A tryptophan sits in a loop of our target, a VOC family protein from Pseudomonadota, offering a broad ring for packing and an NH for hydrogen bonding. What does a nanobody need to settle on the surface around it? Every effect on binding described here comes from computing and assessing a modelled structure, with nothing measured at the bench.

The target: MENQDSEQSFEGRMMRLVKKCHQEQRLIMNHVCIRVEDIDQTEKLLAESFGIGKEGFTRVEGNLFKGEAFVSGAWVNDNFYLELMEPLEKQWLGYDTGCGAPIGHLSEVGFLTPDMDAELERLSKLGWRVTDTLSSGYSREVKMDMEPSIGFPIELMEINIRDK

The starting nanobody: EVQLLESGGGLVQPGGSLRLSCAASGFSFEDDDMSWVRQAPGKGPEWVSGIDPFLDFKYYADSVKGRFTISRDNSKNTLYLQMNSLRAEDTAVYYCAREEYDLFRGYKMYRGQGTLVTVSS

Here is the predicted structure of the unmutated complex.
């Protein structure tokens, strides 16, 4: 991804922030995810009301094993994006999308980390427990929560700076 | 080409056990999420269990927790589902599934042709 246009894409902006995360060697809070009733209507309202996602939200498809959901995101500024999630047919999937967060509430607060193993060890000593994980060839995502909950889970994201 | 071949299904009495196997090829087995999905006659698909390669984190639907155990053997490219204390409602075709996850493009699911498990008295 070395194209000037790719740097303006959702992915390009994410990778720019990942680079900053690795250079600064600290967590960067980079998103929140909100459970919504109607993702299409919410996207339209946010674009019309605040210009968020005016050029369009970036949509990600759900799947069978994690719960089918509409998921999308739009950058609010250079360092932070808003993620929307509308779950579909959750009763057969068993997927926990945020400790039963009501519609309109946070389902997660997300952070980039330059070192997942170090953060997992540090946060576990503070009482955070892993509740969900996702992996790809270049990314790791770990959802954690407290017992008792502080009202929302967190998500740690570790993304490799270079593609293979 | 991704290939997933389930085996080990059959007829079993309630309270019995079965072990399902899934032979996988055509992808880097140890790097991908793997899962079991089942479909009872006349019903929609139901996710049963999954395993993530990062922490070897294992997930179970509430309906099977404590009775089913997912595992993998990366040296044999094989996924397993140990099913204990089987009930009539576990009757279904069981599919092995590969979940190719990408942070920006989401999930893409591949599944095999399935193996039938029948639990009847």
């Amino acid at each position: 991804m070395e194209n000037q246009d790719s740097e303006q894409s959702f992915e390009g902006r994410m990778m720019r922030l990942v680079k900053k995360c690795h250079q600064e060697q600290r967590l960067i809070m980079n998103h929140v995810c909100i459970r919504v009733e109607d993702i299409d209507q919410t996207e339209k309202l946010l674009a019309e009301s605040f210009g968020i996602g005016k050029e369009g939200f970036t949509r990600v498809e759900g799947n069978l094993f994690k719960g089918e959901a509409f998921v999308s995101g739009a950058w609010v500024n250079d360092n932070f994006y808003l993620e929307l999630m509308e779950p579909l047919e959750k009763q057969w999937l068993g997927y926990d999308t945020g400790c039963g967060a009501p519609i309109g509430h946070l389902s997660e607060v997300g952070f980039l980390t330059p070192d997942m193993d170090a953060e997992l060890e540090r946060l576990s000593k503070l009482g955070w427990r892993v509740t969900d994980t996702l992996s790809s060839g270049y990314s790791r995502e770990v959802k954690m929560d407290m017992e008792p909950s502080i009202g929302f889970p967190i998500e740690l994201m570790e993304i490799n700076i270079r593609d293979k | 080409e991704v290939q997933l071949l389930e085996s080990g299904g059959g007829l079993v009495q309630p309270g019995g056990s079965l072990r399902l196997s899934c032979a996988a090829s055509g992808f880097s087995f140890e790097d991908d999420d793997m899962s079991w999905v089942r479909q009872a006659p006349g019903k929609g698909p139901e996710w049963v269990s999954g395993i993530d390669p990062f922490l070897d984190f294992k997930y179970y639907a509430d309906s099977v927790k404590g009775r089913f155990t997912i595992s993998r053997d990366n040296s044999k490219n094989t996924l397993y589902l140990q099913m204990n204390s089987l009930r009539a409602e576990d009757t279904a075709v069981y599919y092995c599934a590969r979940e190719e996850y990408d942070l920006f493009r989401g999930y893409k699911m591949y599944r095999g042709q399935g193996t039938l498990v029948t639990v009847s008295s």

Residues are numbered sequentially along each chain, not by an antibody scheme. Each design is built on the current lead and compared with it.

Q: What do D33Y, F57M and L103I, one change in each binding loop (CDR), do to the starting nanobody?

A: They are predicted to strengthen binding greatly, and this design becomes the current lead. The start has no reliable placement on the target. Now Y33 meets target Y95, M57 rests on target V130 and T133, and I103 lies against target Y138, S139, E141, M157 and I159. Added hydrophobic contact may help, but the three changes share the credit.

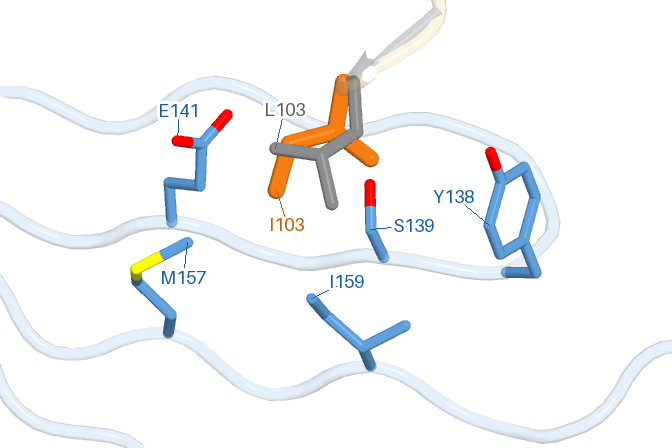
L103I beside target Y138, M157 and I159, with the old side chain gray, the new one orange and target residues blue. Here and below, any dashes link polar atoms that lie close in one sampled model; the text follows the consensus of the predictions, so the two can differ.

Q: What about L55V, in CDR2?

A: The predicted effect is strongly negative. L55 touches target V130, and with valine the model finds no convincing fit. The shorter, beta-branched side chain may lack the reach or alter the loop.

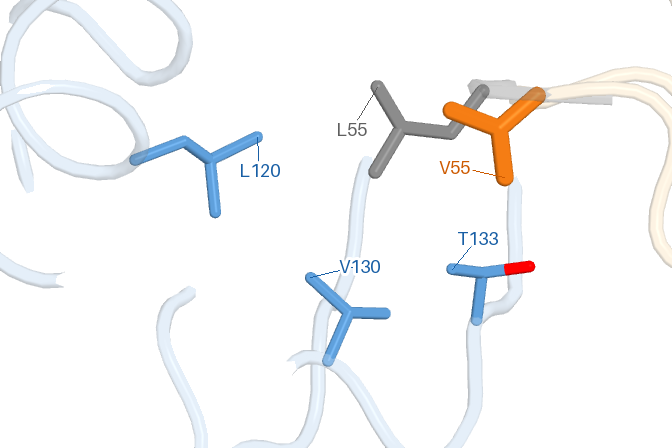
L55V with target L120, V130 and T133.

Q: How do P53H, M57Y and M109V fare together?

A: Predicted binding weakens sharply, and the placement becomes uncertain. In the current lead, P53 rests on target S135 and M57 on V130 and T133, while M109 in CDR3 only grazes target W92 and L93. Two bulkier residues in CDR2 may crowd the target strand.

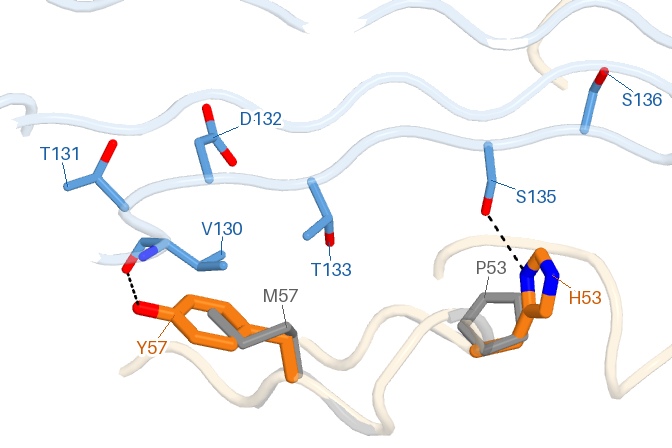
M57Y and P53H along target V130, T133 and S135.

Q: What happens with D32Y, in CDR1?

A: It is predicted to weaken binding. Neither residue holds a steady target contact, so local chemistry offers no explanation. The nanobody shifts, bringing its framework V37 and P45 onto target F65, while its D52 loses hydrogen bonds to target S135 and its F54 leaves target M116.

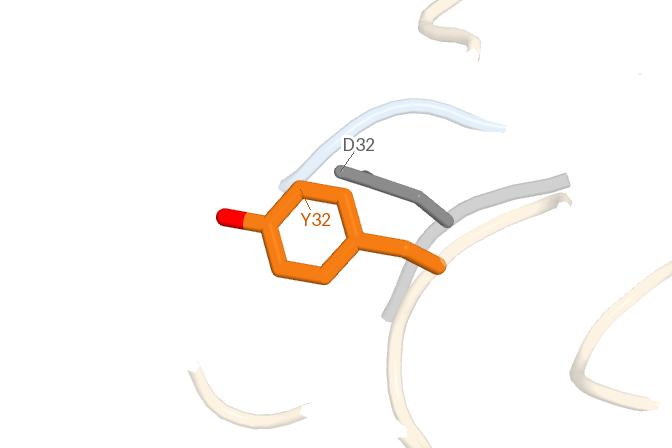
D32Y, with no target residue near enough to draw.

Q: And D31T, D52Q and R105M?

A: The predicted effect is very negative, with no dependable complex. D31 and R105 only brush the target, whereas D52 in CDR2 hydrogen-bonds to target T133 and S135. The longer, neutral glutamine is a plausible culprit, though it is not tested alone.

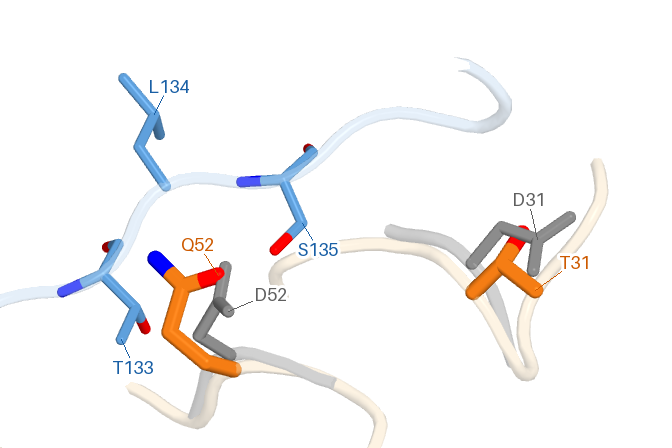
D52Q and D31T laid onto the earlier pose, near target T133, L134 and S135.

Q: What comes of Y33W, D52L and I103Y?

A: They are predicted to weaken binding greatly, leaving no clear docking position. Leucine cannot reproduce the side-chain hydrogen bonds from D52 to target T133 and S135. Larger rings may also fit poorly where Y33 meets target Y95 and I103 meets target E141 and M157.

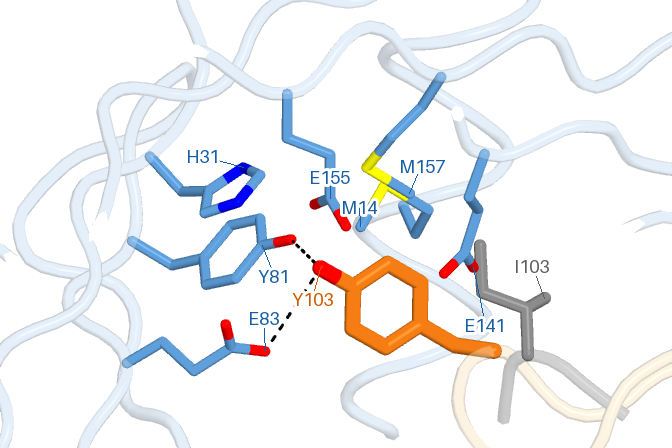
I103Y among target M14, Y81, E141 and M157.

Q: What does F104V do in CDR3?

A: It is predicted to strengthen binding and joins the current lead. Valine keeps contact with target E11 and M14, trading M15 for Y138. Its neighbours move too: I103 leaves target M157 for S72 and Y81, and Y101 leaves target E141 for V60. The smaller side chain may let the whole loop seat better.

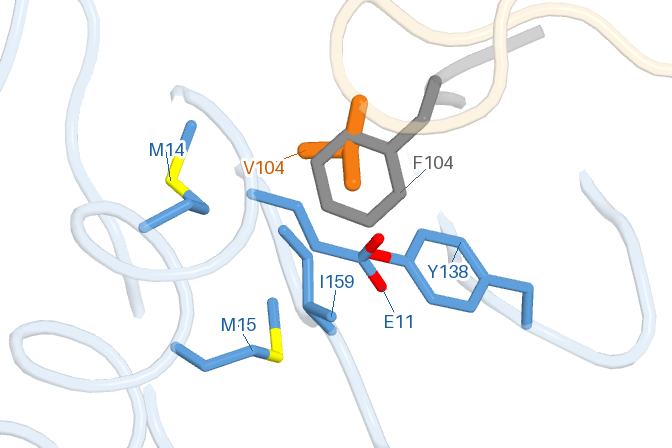
F104V beside target E11, M14, M15 and Y138.

Q: How does Y33E play out in CDR1?

A: The predicted effect is negative. In the current lead, Y33 lies against target F65, K66 and L134. Glutamate keeps the L134 contact and a backbone hydrogen bond with target S135, and forms a salt bridge to K66, but loses F65. The charge pair apparently does not repay the lost aromatic packing.

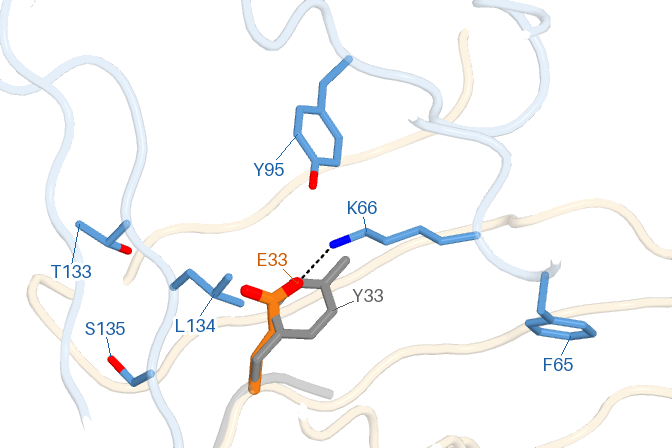
Y33E with target F65, K66, L134 and S135.

Q: What if M57F, I103L and V104F restore three starting residues?

A: Predicted binding is much weaker. The nanobody shifts, and position 103 exchanges target F10, S72 and Y81 for Y138, M157 and I159. F57 spreads along target V130 to T133 and F104 reaches target F10 and M15, but CDR1 loses hydrogen bonds to the backbone of target S135 and G137. This design differs from the start only by D33Y, which suggests that tyrosine is enough to give a defined placement.

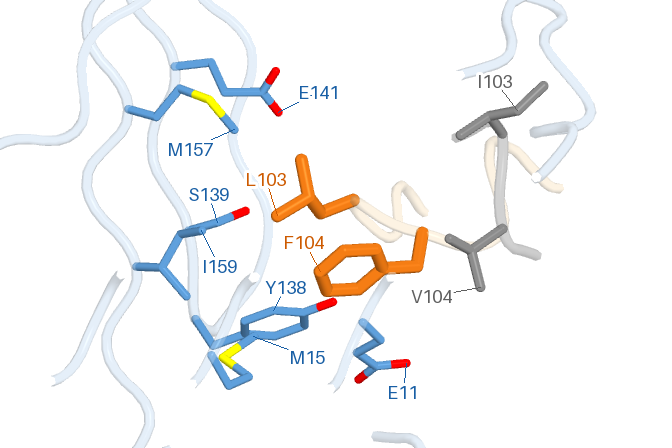
I103L and V104F near target E11, M15, Y138 and M157, with the old binder laid onto the new pose.

Q: Where do F54M, D102N and I103T take the design?

A: To far weaker predicted binding. Position 54 in CDR2 loses target M116 and a backbone hydrogen bond to target T133, while position 102 stays marginal. T103 only skims target F10 and Y81, where isoleucine sits firmly, perhaps because threonine is smaller and more polar.

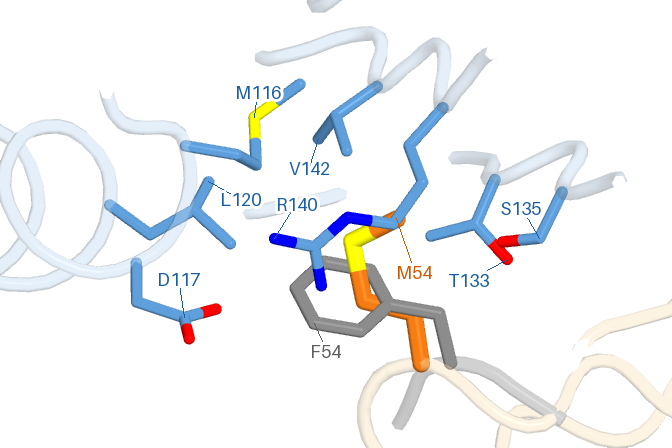
F54M among target M116, L120, T133, R140 and V142.

Q: What about F54I alone?

A: Predicted binding is essentially unchanged, and F54 stays. Isoleucine keeps target T133, R140 and V142 but gives up M116, L120 and the hydrogen bond. Elsewhere, nanobody R105 gains a salt bridge to target E11, which may compensate. The ring itself appears dispensable.

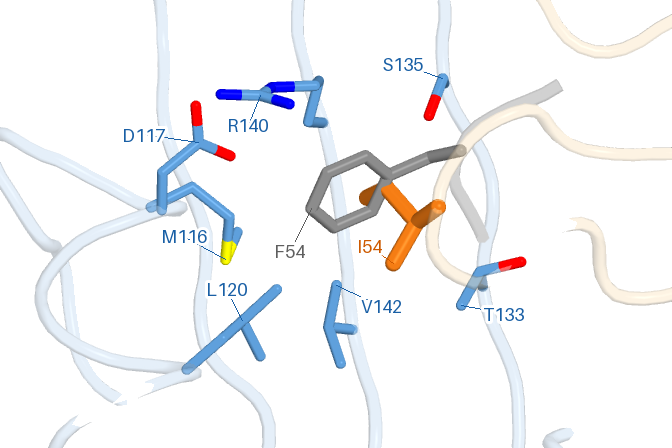
F54I with target M116, L120, T133, R140 and V142.

Q: How does CDR2 respond to Y59L?

A: The change is predicted to weaken binding. Y59 leans on target K66 and hydrogen-bonds to target D132 and the T133 backbone. Leucine touches K66 and D132 but has no hydroxyl, so the missing bonds probably explain the cost.

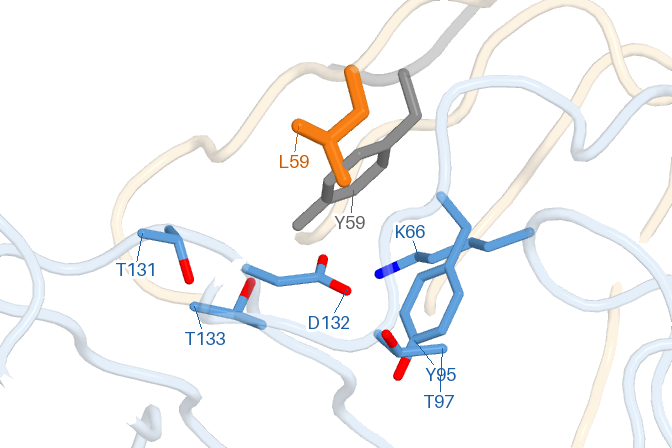
Y59L beside target K66, D132 and T133.

Q: What follows from D52G, E99K and Y101L?

A: The predicted effect is strongly negative, and no credible complex emerges. Glycine removes the side chain bonded to target T133 and S135. In CDR3, lysine reverses the charge of a residue bonded to the backbone of target F65, and leucine replaces a ring lying on target V60, V71 and L134. Any of these could matter.

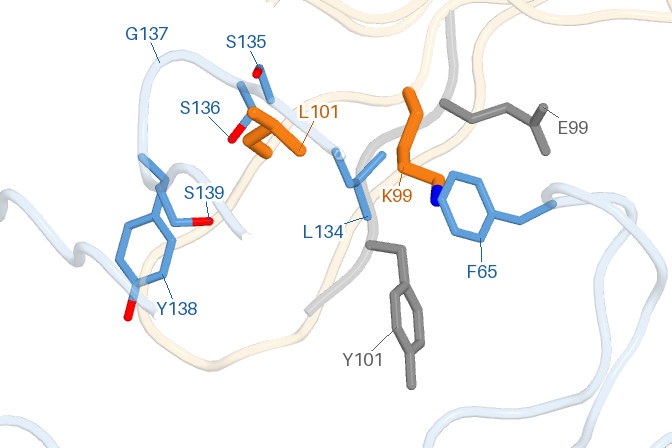
Y101L and E99K laid onto the earlier pose, near target F65, L134 and S135.

Q: How does I103F fare in CDR3?

A: It is predicted to weaken binding, so isoleucine stays. Phenylalanine keeps target F10, S72 and Y81 and also reaches V60, V71, G73 and E83. Touching more residues need not mean fitting better: the ring may crowd this pocket or shield the charged E83 from water.

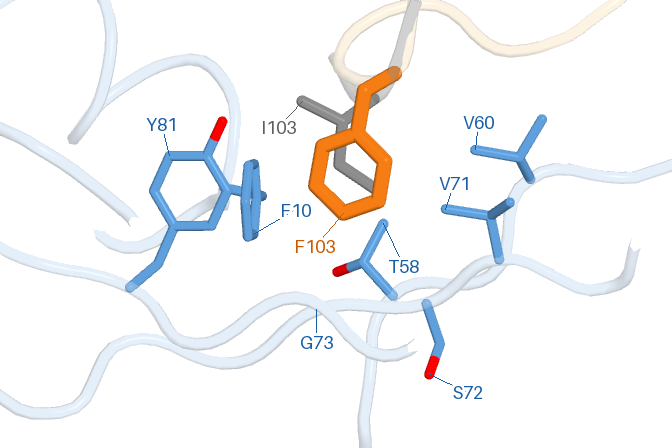
I103F among target F10, V60, V71, S72 and Y81.

Q: What does D32Y do in the current lead?

A: Its predicted effect is positive, and it is kept. D32 already touches target S136 and hydrogen-bonds to the G137 backbone here. Tyrosine preserves both and adds packing against G137, while nanobody Y33 and W47 gain target L93. The two D32Y designs differ only at position 104, so F104V has presumably brought CDR1 to where a ring is useful.

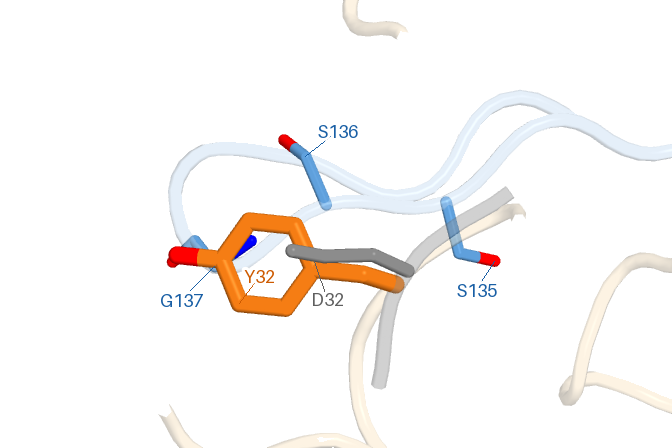
D32Y beside target S135, S136 and G137.

Q: What about D52N, M57L and I103V?

A: Predicted binding falls steeply, and the nanobody has no settled position. Each change looks mild, but together they alter the hydrogen bonding to target T133 and S135, the packing against T133, and the fit against target F10, S72 and Y81. Losing the carboxylate at position 52 may matter, though the effects cannot be separated.

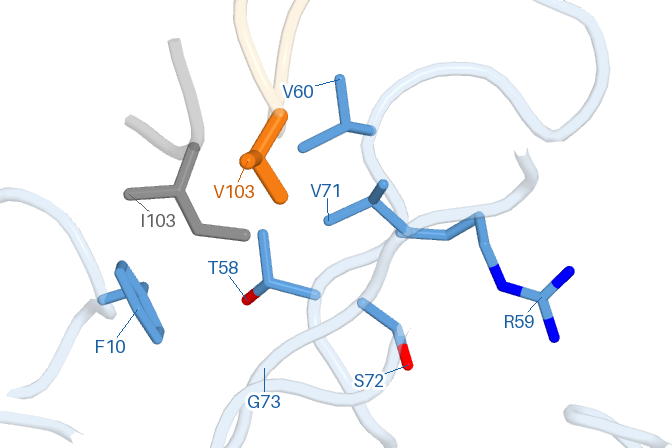
I103V laid onto the earlier pose, near target F10, V60, V71 and S72.

Q: How do P53L, L55Q and Y101L turn out?

A: They are predicted to weaken binding greatly, with no trustworthy placement. Position 53, against target S135, gives up proline's rigidity, and position 55, against target V130, turns polar. Leucine at 101 may also be too small to span target V60, L64, V71, L93 and L134 as tyrosine does.

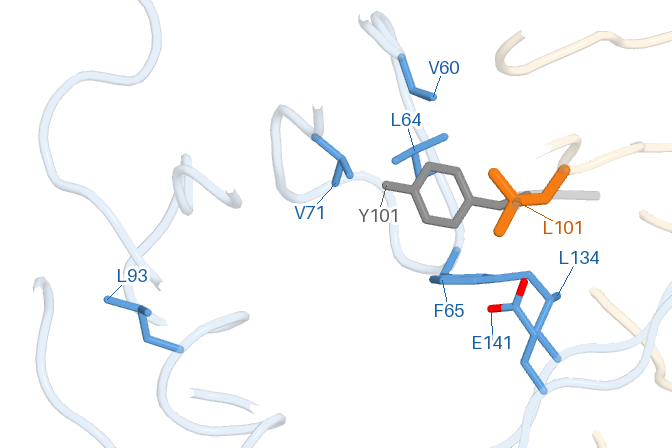
Y101L with target V60, L64, V71, L93 and L134.

The best design overall carries D32Y, D33Y, F57M, L103I and F104V. It has a confidently modelled interface and is predicted to bind far more strongly than the start.

Its sequence: EVQLLESGGGLVQPGGSLRLSCAASGFSFEDYYMSWVRQAPGKGPEWVSGIDPFLDMKYYADSVKGRFTISRDNSKNTLYLQMNSLRAEDTAVYYCAREEYDIVRGYKMYRGQGTLVTVSS

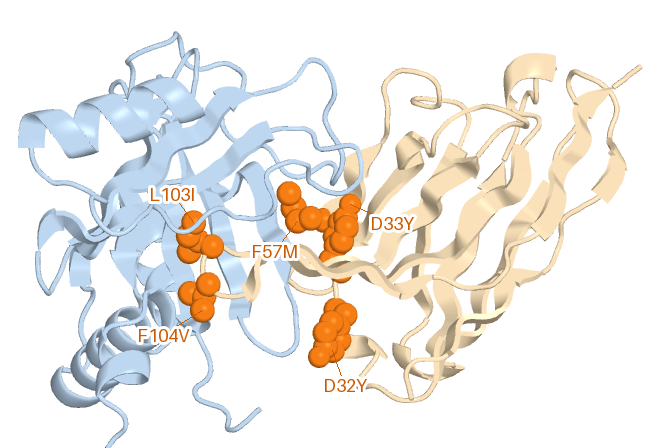
The whole final complex, with the target pale blue, the nanobody pale orange and side chains that differ from the start as orange spheres.

So what does this target want from a binder? The predictions favor a web of hydrogen bonds along target T133 to G137, supplied by nanobody positions 31 to 33, D52 and Y59. Tyrosine is preferred to glutamate at 33 and to leucine at 59, and it helps at 32 once V104 is in place. Aspartate looks safest at 52: every design that replaces it loses its placement, though always alongside other changes.

Around those bonds, the predictions favor hydrophobic side chains of matching size. That means leucine at 55 against target V130, phenylalanine or isoleucine at 54 near target V142, isoleucine at 103 against target F10 and Y81, and valine at 104 beside target M14 and Y138. The best design also has M57 on target T133, Y101 across the patch around target V60 and V71, and W47, E99 and Y107 on the loop tryptophan, target W92, though none of these is tested alone.

The predictions argue against phenylalanine at 103 or 104, shortening L55, and trading the ring at 33 for a salt bridge. They also favor judging each change in context, since the same one can hurt in one design and help in another.